Mutating a minibinder against a PTS sugar transporter subunit IIB

The target is PTS sugar transporter subunit IIB from an unclassified Ligilactobacillus.

Target sequence: MIKVLAACGSGMGSSMMIRLKIQKILKDMGVDAQVESTSVAEAKSIGKQYDIVVVSEQLTNQFGEMPNTHLVGLKNLMDDAEIKDKITPLIAK

Starting binder sequence: MSERERRRKLREELAYYGGLFIQEMIRKASRRELRRQFREALEDFGLSRRMIREMLRLFPRIYRRAKRAAQ

All structures and binding outcomes here were computed by a model, and none was measured.

The first variant put Y17F, F21P and F38T into the starting binder and was predicted to bind far more weakly. All three original rings touched target M17, and without them the model could not place the binder reliably. Lost packing and a proline in helix 1 were both plausible causes. The starting design remained the parent, the best design so far.

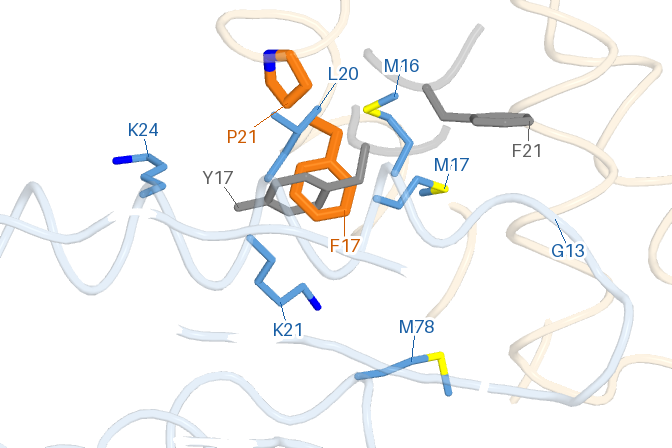
Y17F and F21P near target M16, M17 and L20, with old side chains in gray, new ones in orange and target residues in blue. Throughout, dashed lines are the polar contacts of just the one model drawn; a bond that most other predictions lack is treated as absent in the text.

E13D with R61E left predicted binding about the same, and neither was kept. The shorter D13 preserved the salt bridge to target K21 and still sat near the like charge of target D80. Binder K9 gained a salt bridge to D80, while position 61 in helix 3 had no steady contact either way.

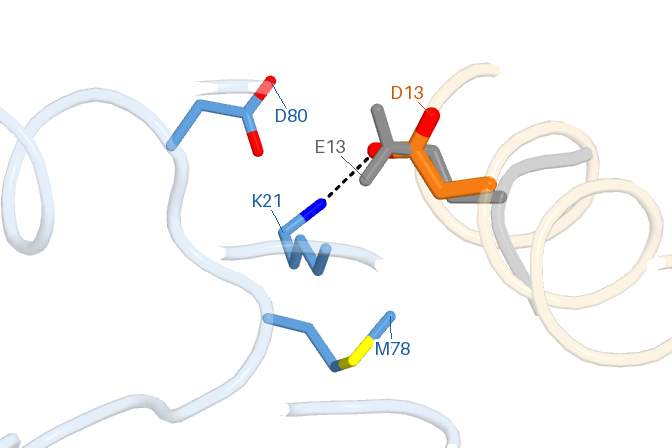
E13D beside target K21, M78 and D80.

The predicted effect of L20M with D44N was negative, so both were dropped. D44, in binder helix 2, had rested against target G9 and S14 and hydrogen bonded to S14 and the S10 backbone. Asparagine kept only the S14 bond, suggesting that a carboxylate suited this loop better. Binder M20 made fuller contact with target L20, but the pair still lost.

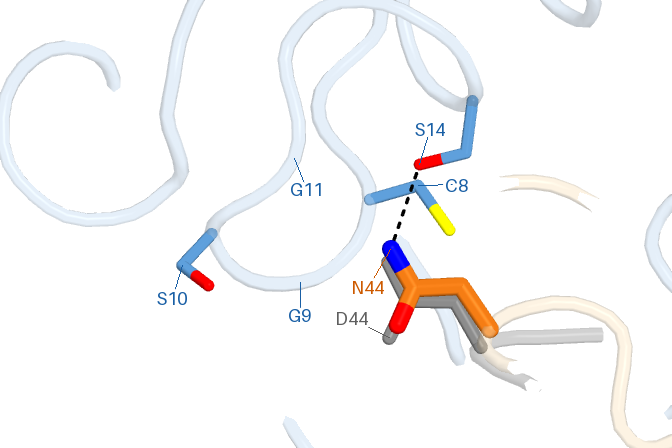
D44N beside target G9, S10 and S14.

F21W with F38V made the binder far less likely to bind, by the model. Both phenylalanines had touched target M17, and F21 also met target G13 and M16. No reliable complex emerged, so crowding by tryptophan and a gap left by valine were only possible explanations.

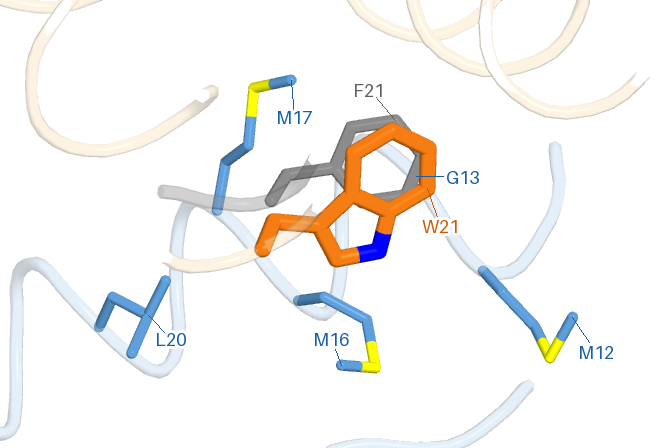
F21W near target G13, M16 and M17.

A variant carrying L14Y, Y17F and F38R was predicted to bind much more weakly, and its placement was uncertain. In the parent, L14 lay against target M78, and Y17 and F38 against target M17. A charge beside that methionine may have been costly, as may the extra bulk at position 14.

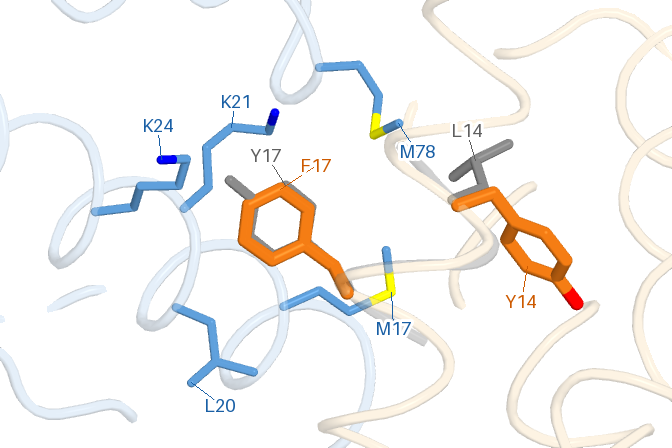
L14Y and Y17F near target M17, K21 and M78.

For F21N with F38I, the predicted effect was strongly negative, with no dependable structure to inspect. The pair exchanged two rings around target M17 for a small polar side chain and a branched aliphatic one, which probably covered the methionine poorly.

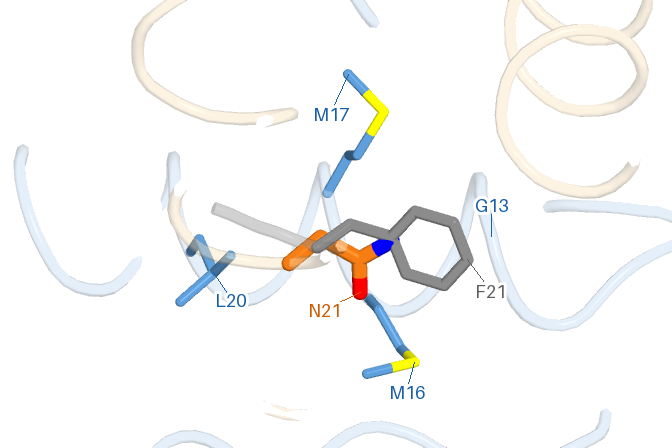
F21N near target G13, M16 and M17.

Together, K9R, A41F and L58E made binding far less likely, by the model, which found no convincing arrangement. Only A41 had been in steady contact, sitting against target G13 and S14, where a phenyl ring may not have fitted. L58E could also have destabilized binder helix 3.

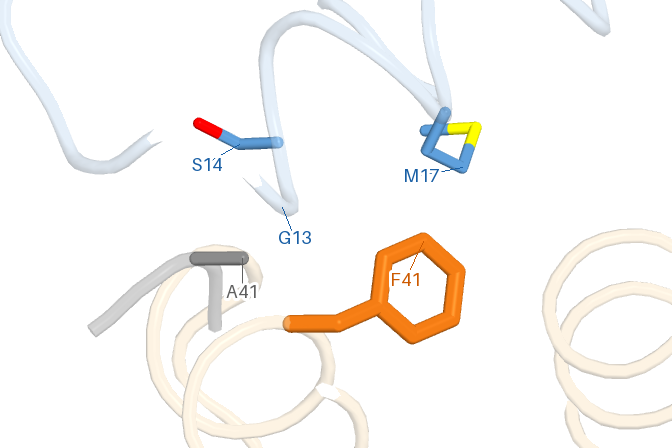
A41F facing target G13, S14 and M17.

E13D with M25Q was predicted to bind more tightly and became the parent. D13 held the salt bridge to target K21, and binder K9 again paired with target D80. In helix 1, Q25 maintained the contact with target M16, while neighboring E24 lost its own. Since E13D had been neutral alongside R61E, the more polar residue at 25 may have helped, but neither mutation was tested alone.

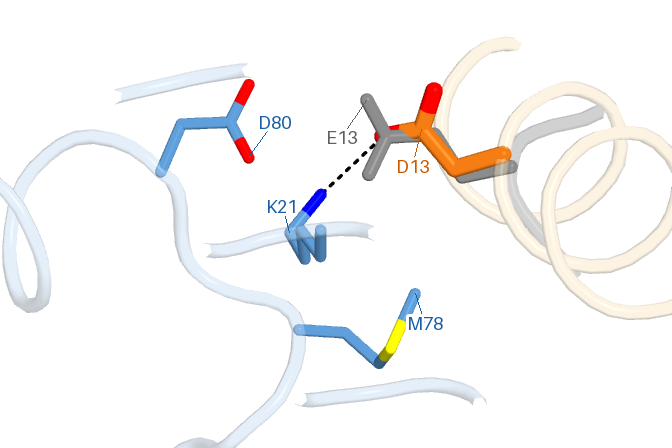
E13D with target K21, M78 and D80.

Adding Y17A, L20F and D44S had a large negative predicted effect and left the binding mode unresolved. Binder Y17 had spanned target M17, L20, K21 and K24, and D44 had hydrogen bonded to target S10 and S14. Alanine and serine were probably too short to replace them. Binder L20 had only grazed the target.

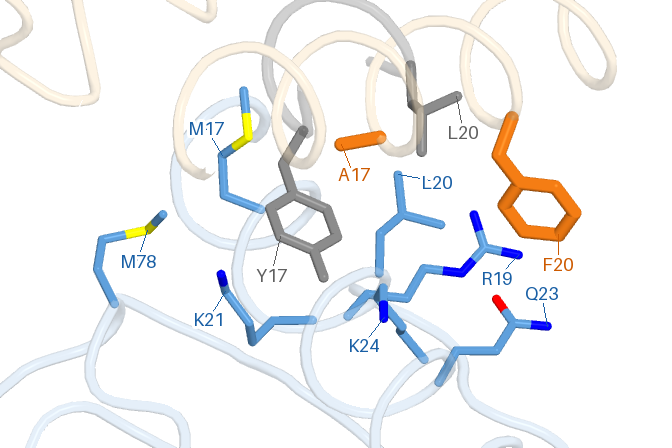
Binder Y17A and L20F near target M17, L20, K21 and K24.

With L14V, A41F and D44E, the binder was predicted to bind far more weakly and could not be positioned with confidence. Valine shortened a side chain that had reached target M78, while the other two mutations enlarged residues next to target S14. A41F had now appeared in two heavy losses, consistent with limited room there.

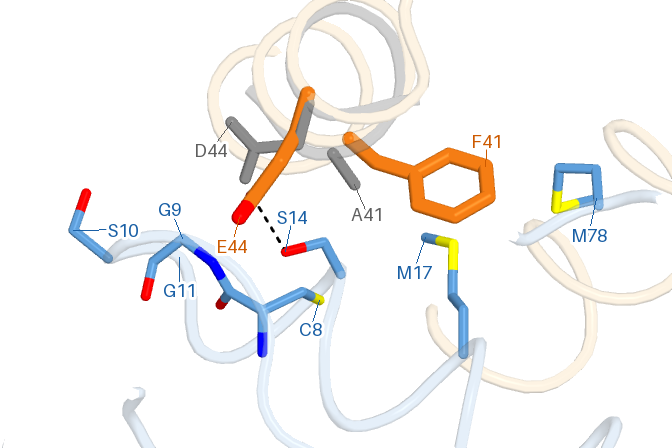
A41F and D44E near target G9, S10 and S14.

G18F with F45L was much less likely to bind, by the model, and gave no trustworthy complex. F45 in helix 2 had nestled among target S14, M17, I18, L77 and M78, a largely hydrophobic patch that leucine might have underfilled. Binder G18 had just brushed target M17, so a ring there could have pushed the proteins apart.

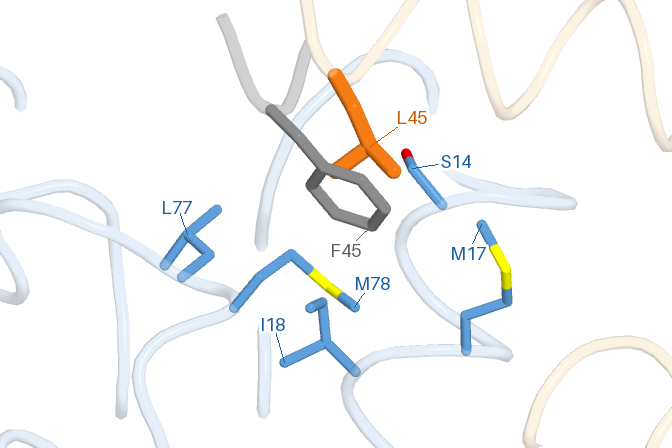
F45L among target S14, M17, I18, L77 and M78.

The combination of K9R, the reversion D13E and M51F was predicted to bind more weakly and was discarded. E13 still paired with target K21, but R9 did not keep the salt bridge to target D80, which may have contributed. Position 51 in helix 3 made no lasting contact with either side chain.

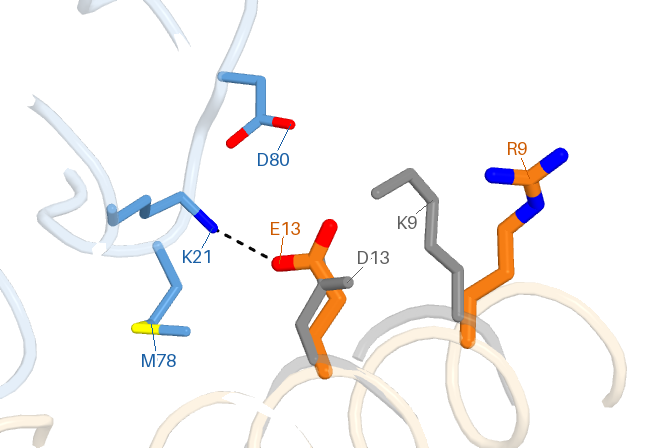
K9R and D13E near target K21 and D80.

The predicted effect of M1P, E3R and A29V was positive, and all three were carried into the new parent. Positions 1 and 29 lay in loops and position 3 in helix 1. None engaged the target steadily before or after, so the contacts did not explain the gain.

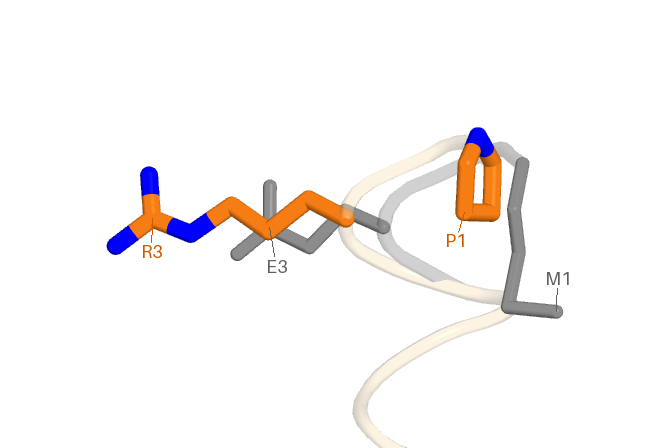
M1P and E3R, with no target residue close enough to draw.

F38Y with E40D made little difference to predicted binding, and the parent stayed. Y38 met target M17 as phenylalanine had, and position 40 stayed off the interface. Set against the earlier variants with threonine, valine, arginine or isoleucine at 38, this suggested a preference for a ring, although each of those carried other interface mutations.

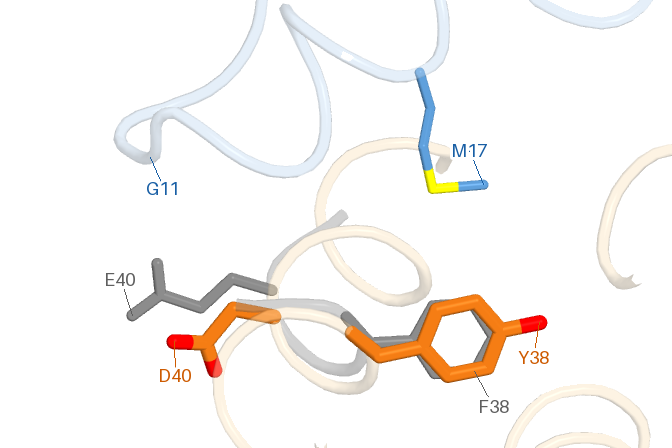
F38Y and E40D with target G11 and M17.

F21L with F45Y was predicted to bind far more weakly. L21 still reached target M16 and M17 but lost G13. Y45 gained a hydrogen bond to the backbone of target S14 and lost contact with L77. The new bond apparently did not make up for poorer packing at one or both sites.

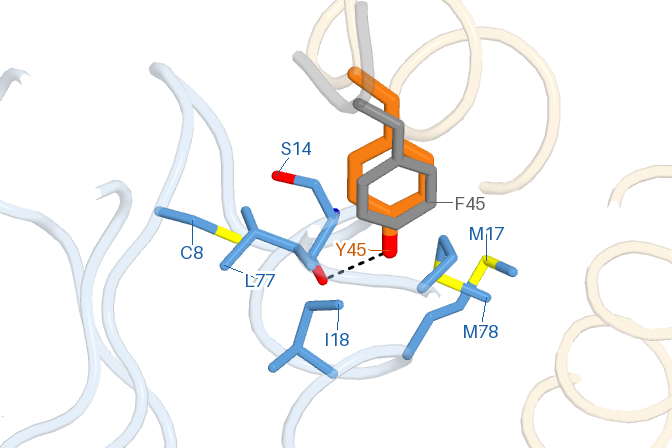
F45Y among target S14, I18, L77 and M78.

By the model, F21Y, D44R and F45Q made binding far less likely, and no credible docked structure resulted. Arginine reversed the charge beside target G9 and S14, glutamine replaced the ring in the hydrophobic patch, and tyrosine added a hydroxyl to the ring near target G13. Any of these could have hurt.

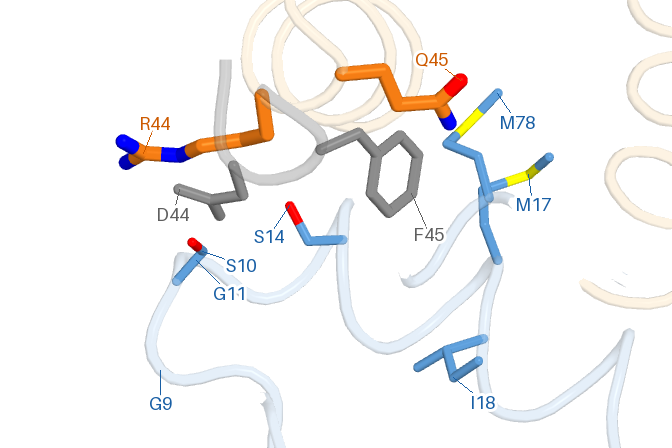
D44R and F45Q near target G9, S14, I18 and M78.

F21V, E24R and D44E had a strongly negative predicted effect. V21 lost target G13, and R24, though it touched target L20, turned a salt bridge with target R19 into a pairing of like charges. Binder L10, Y17 and Q25 also lost touch with target M78, K24 and M16, respectively. E44 hydrogen bonded to target S10 and S14, so the other two mutations looked the likelier causes.

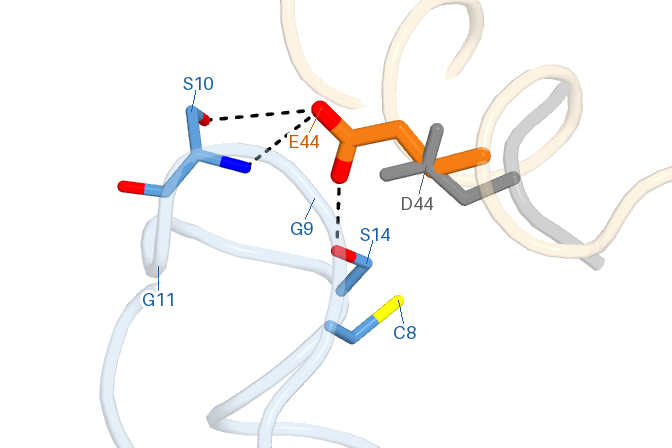
D44E beside target G9, S10 and S14.

The variant with D13Q, L20F and E40S was predicted to bind much more weakly. Q13 hydrogen bonded to target K21 and D80, but the salt bridges to both were gone, as was the contact between binder F38 and target M17. F20 and S40 only skimmed target L20 and S10. Neutral hydrogen bonds may have been a poor substitute for the charge pairs.

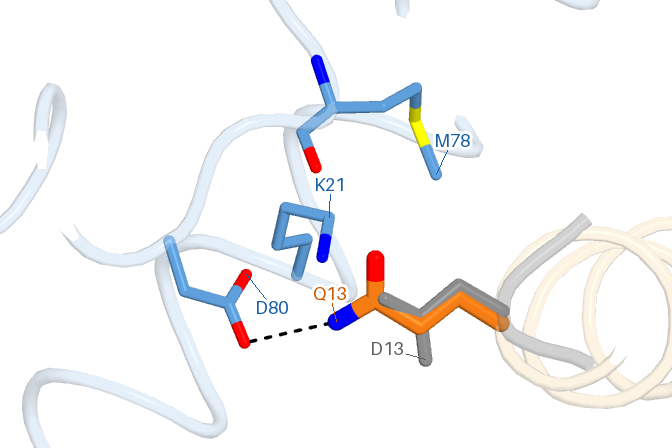
D13Q beside target K21, M78 and D80.

L47V with R61E was predicted to bind more tightly, and both were kept. Neither loop position 47 nor position 61 in helix 3 had a steady target contact before or after. An effect on the binder's fold or overall charge was possible, but the contacts offered no explanation.

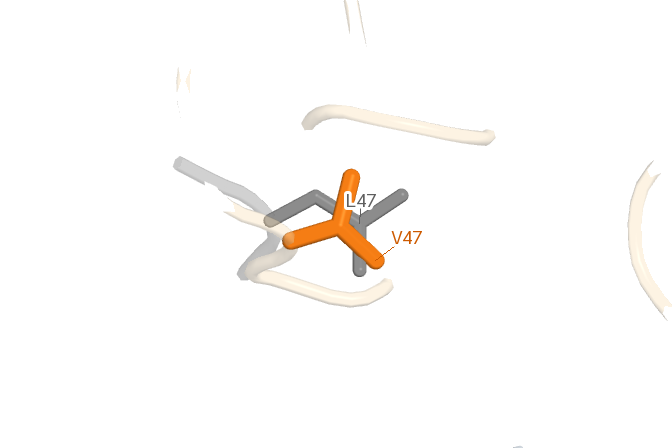
L47V, with no target residue near enough to show.

That variant was the best overall. It carried M1P, E3R, E13D, M25Q, A29V, L47V and R61E, had a confidently modelled interface, and was predicted to bind far more tightly than the starting design.

Final binder sequence: PSRRERRRKLREDLAYYGGLFIQEQIRKVSRRELRRQFREALEDFGVSRRMIREMLRLFPEIYRRAKRAAQ

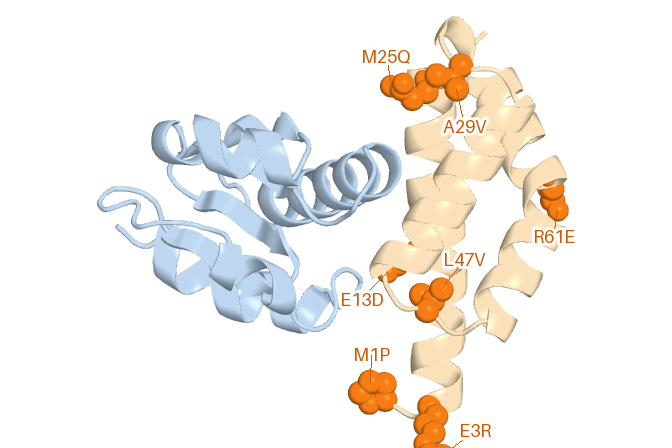
The final complex, with the target in pale blue, the binder in pale orange and side chains that differ from the start as orange spheres.

The predictions favored keeping the binder's aromatic cluster around target M17: Y17, F21, F45 and either phenylalanine or tyrosine at 38. Around it they favored L10 and L14 against target M78, a small residue at 41 next to target S14, and D44 hydrogen bonding to target S14 and the S10 backbone. At the edges, the preferred design paired binder K9 with target D80, D13 with target K21 and E24 with target R19, with Q25 against target M16 and Y16 against target K24.

Because mutations always came in groups, these preferences for single positions are inferences. The predictions disfavored variants that replaced F21 or F45, removed the ring at 17 or 38, added bulk at 18 or 41, or gave up the negative charge at 13, 24 or 44. They favored leaving the aromatic center intact and making changes at the rim or away from the interface.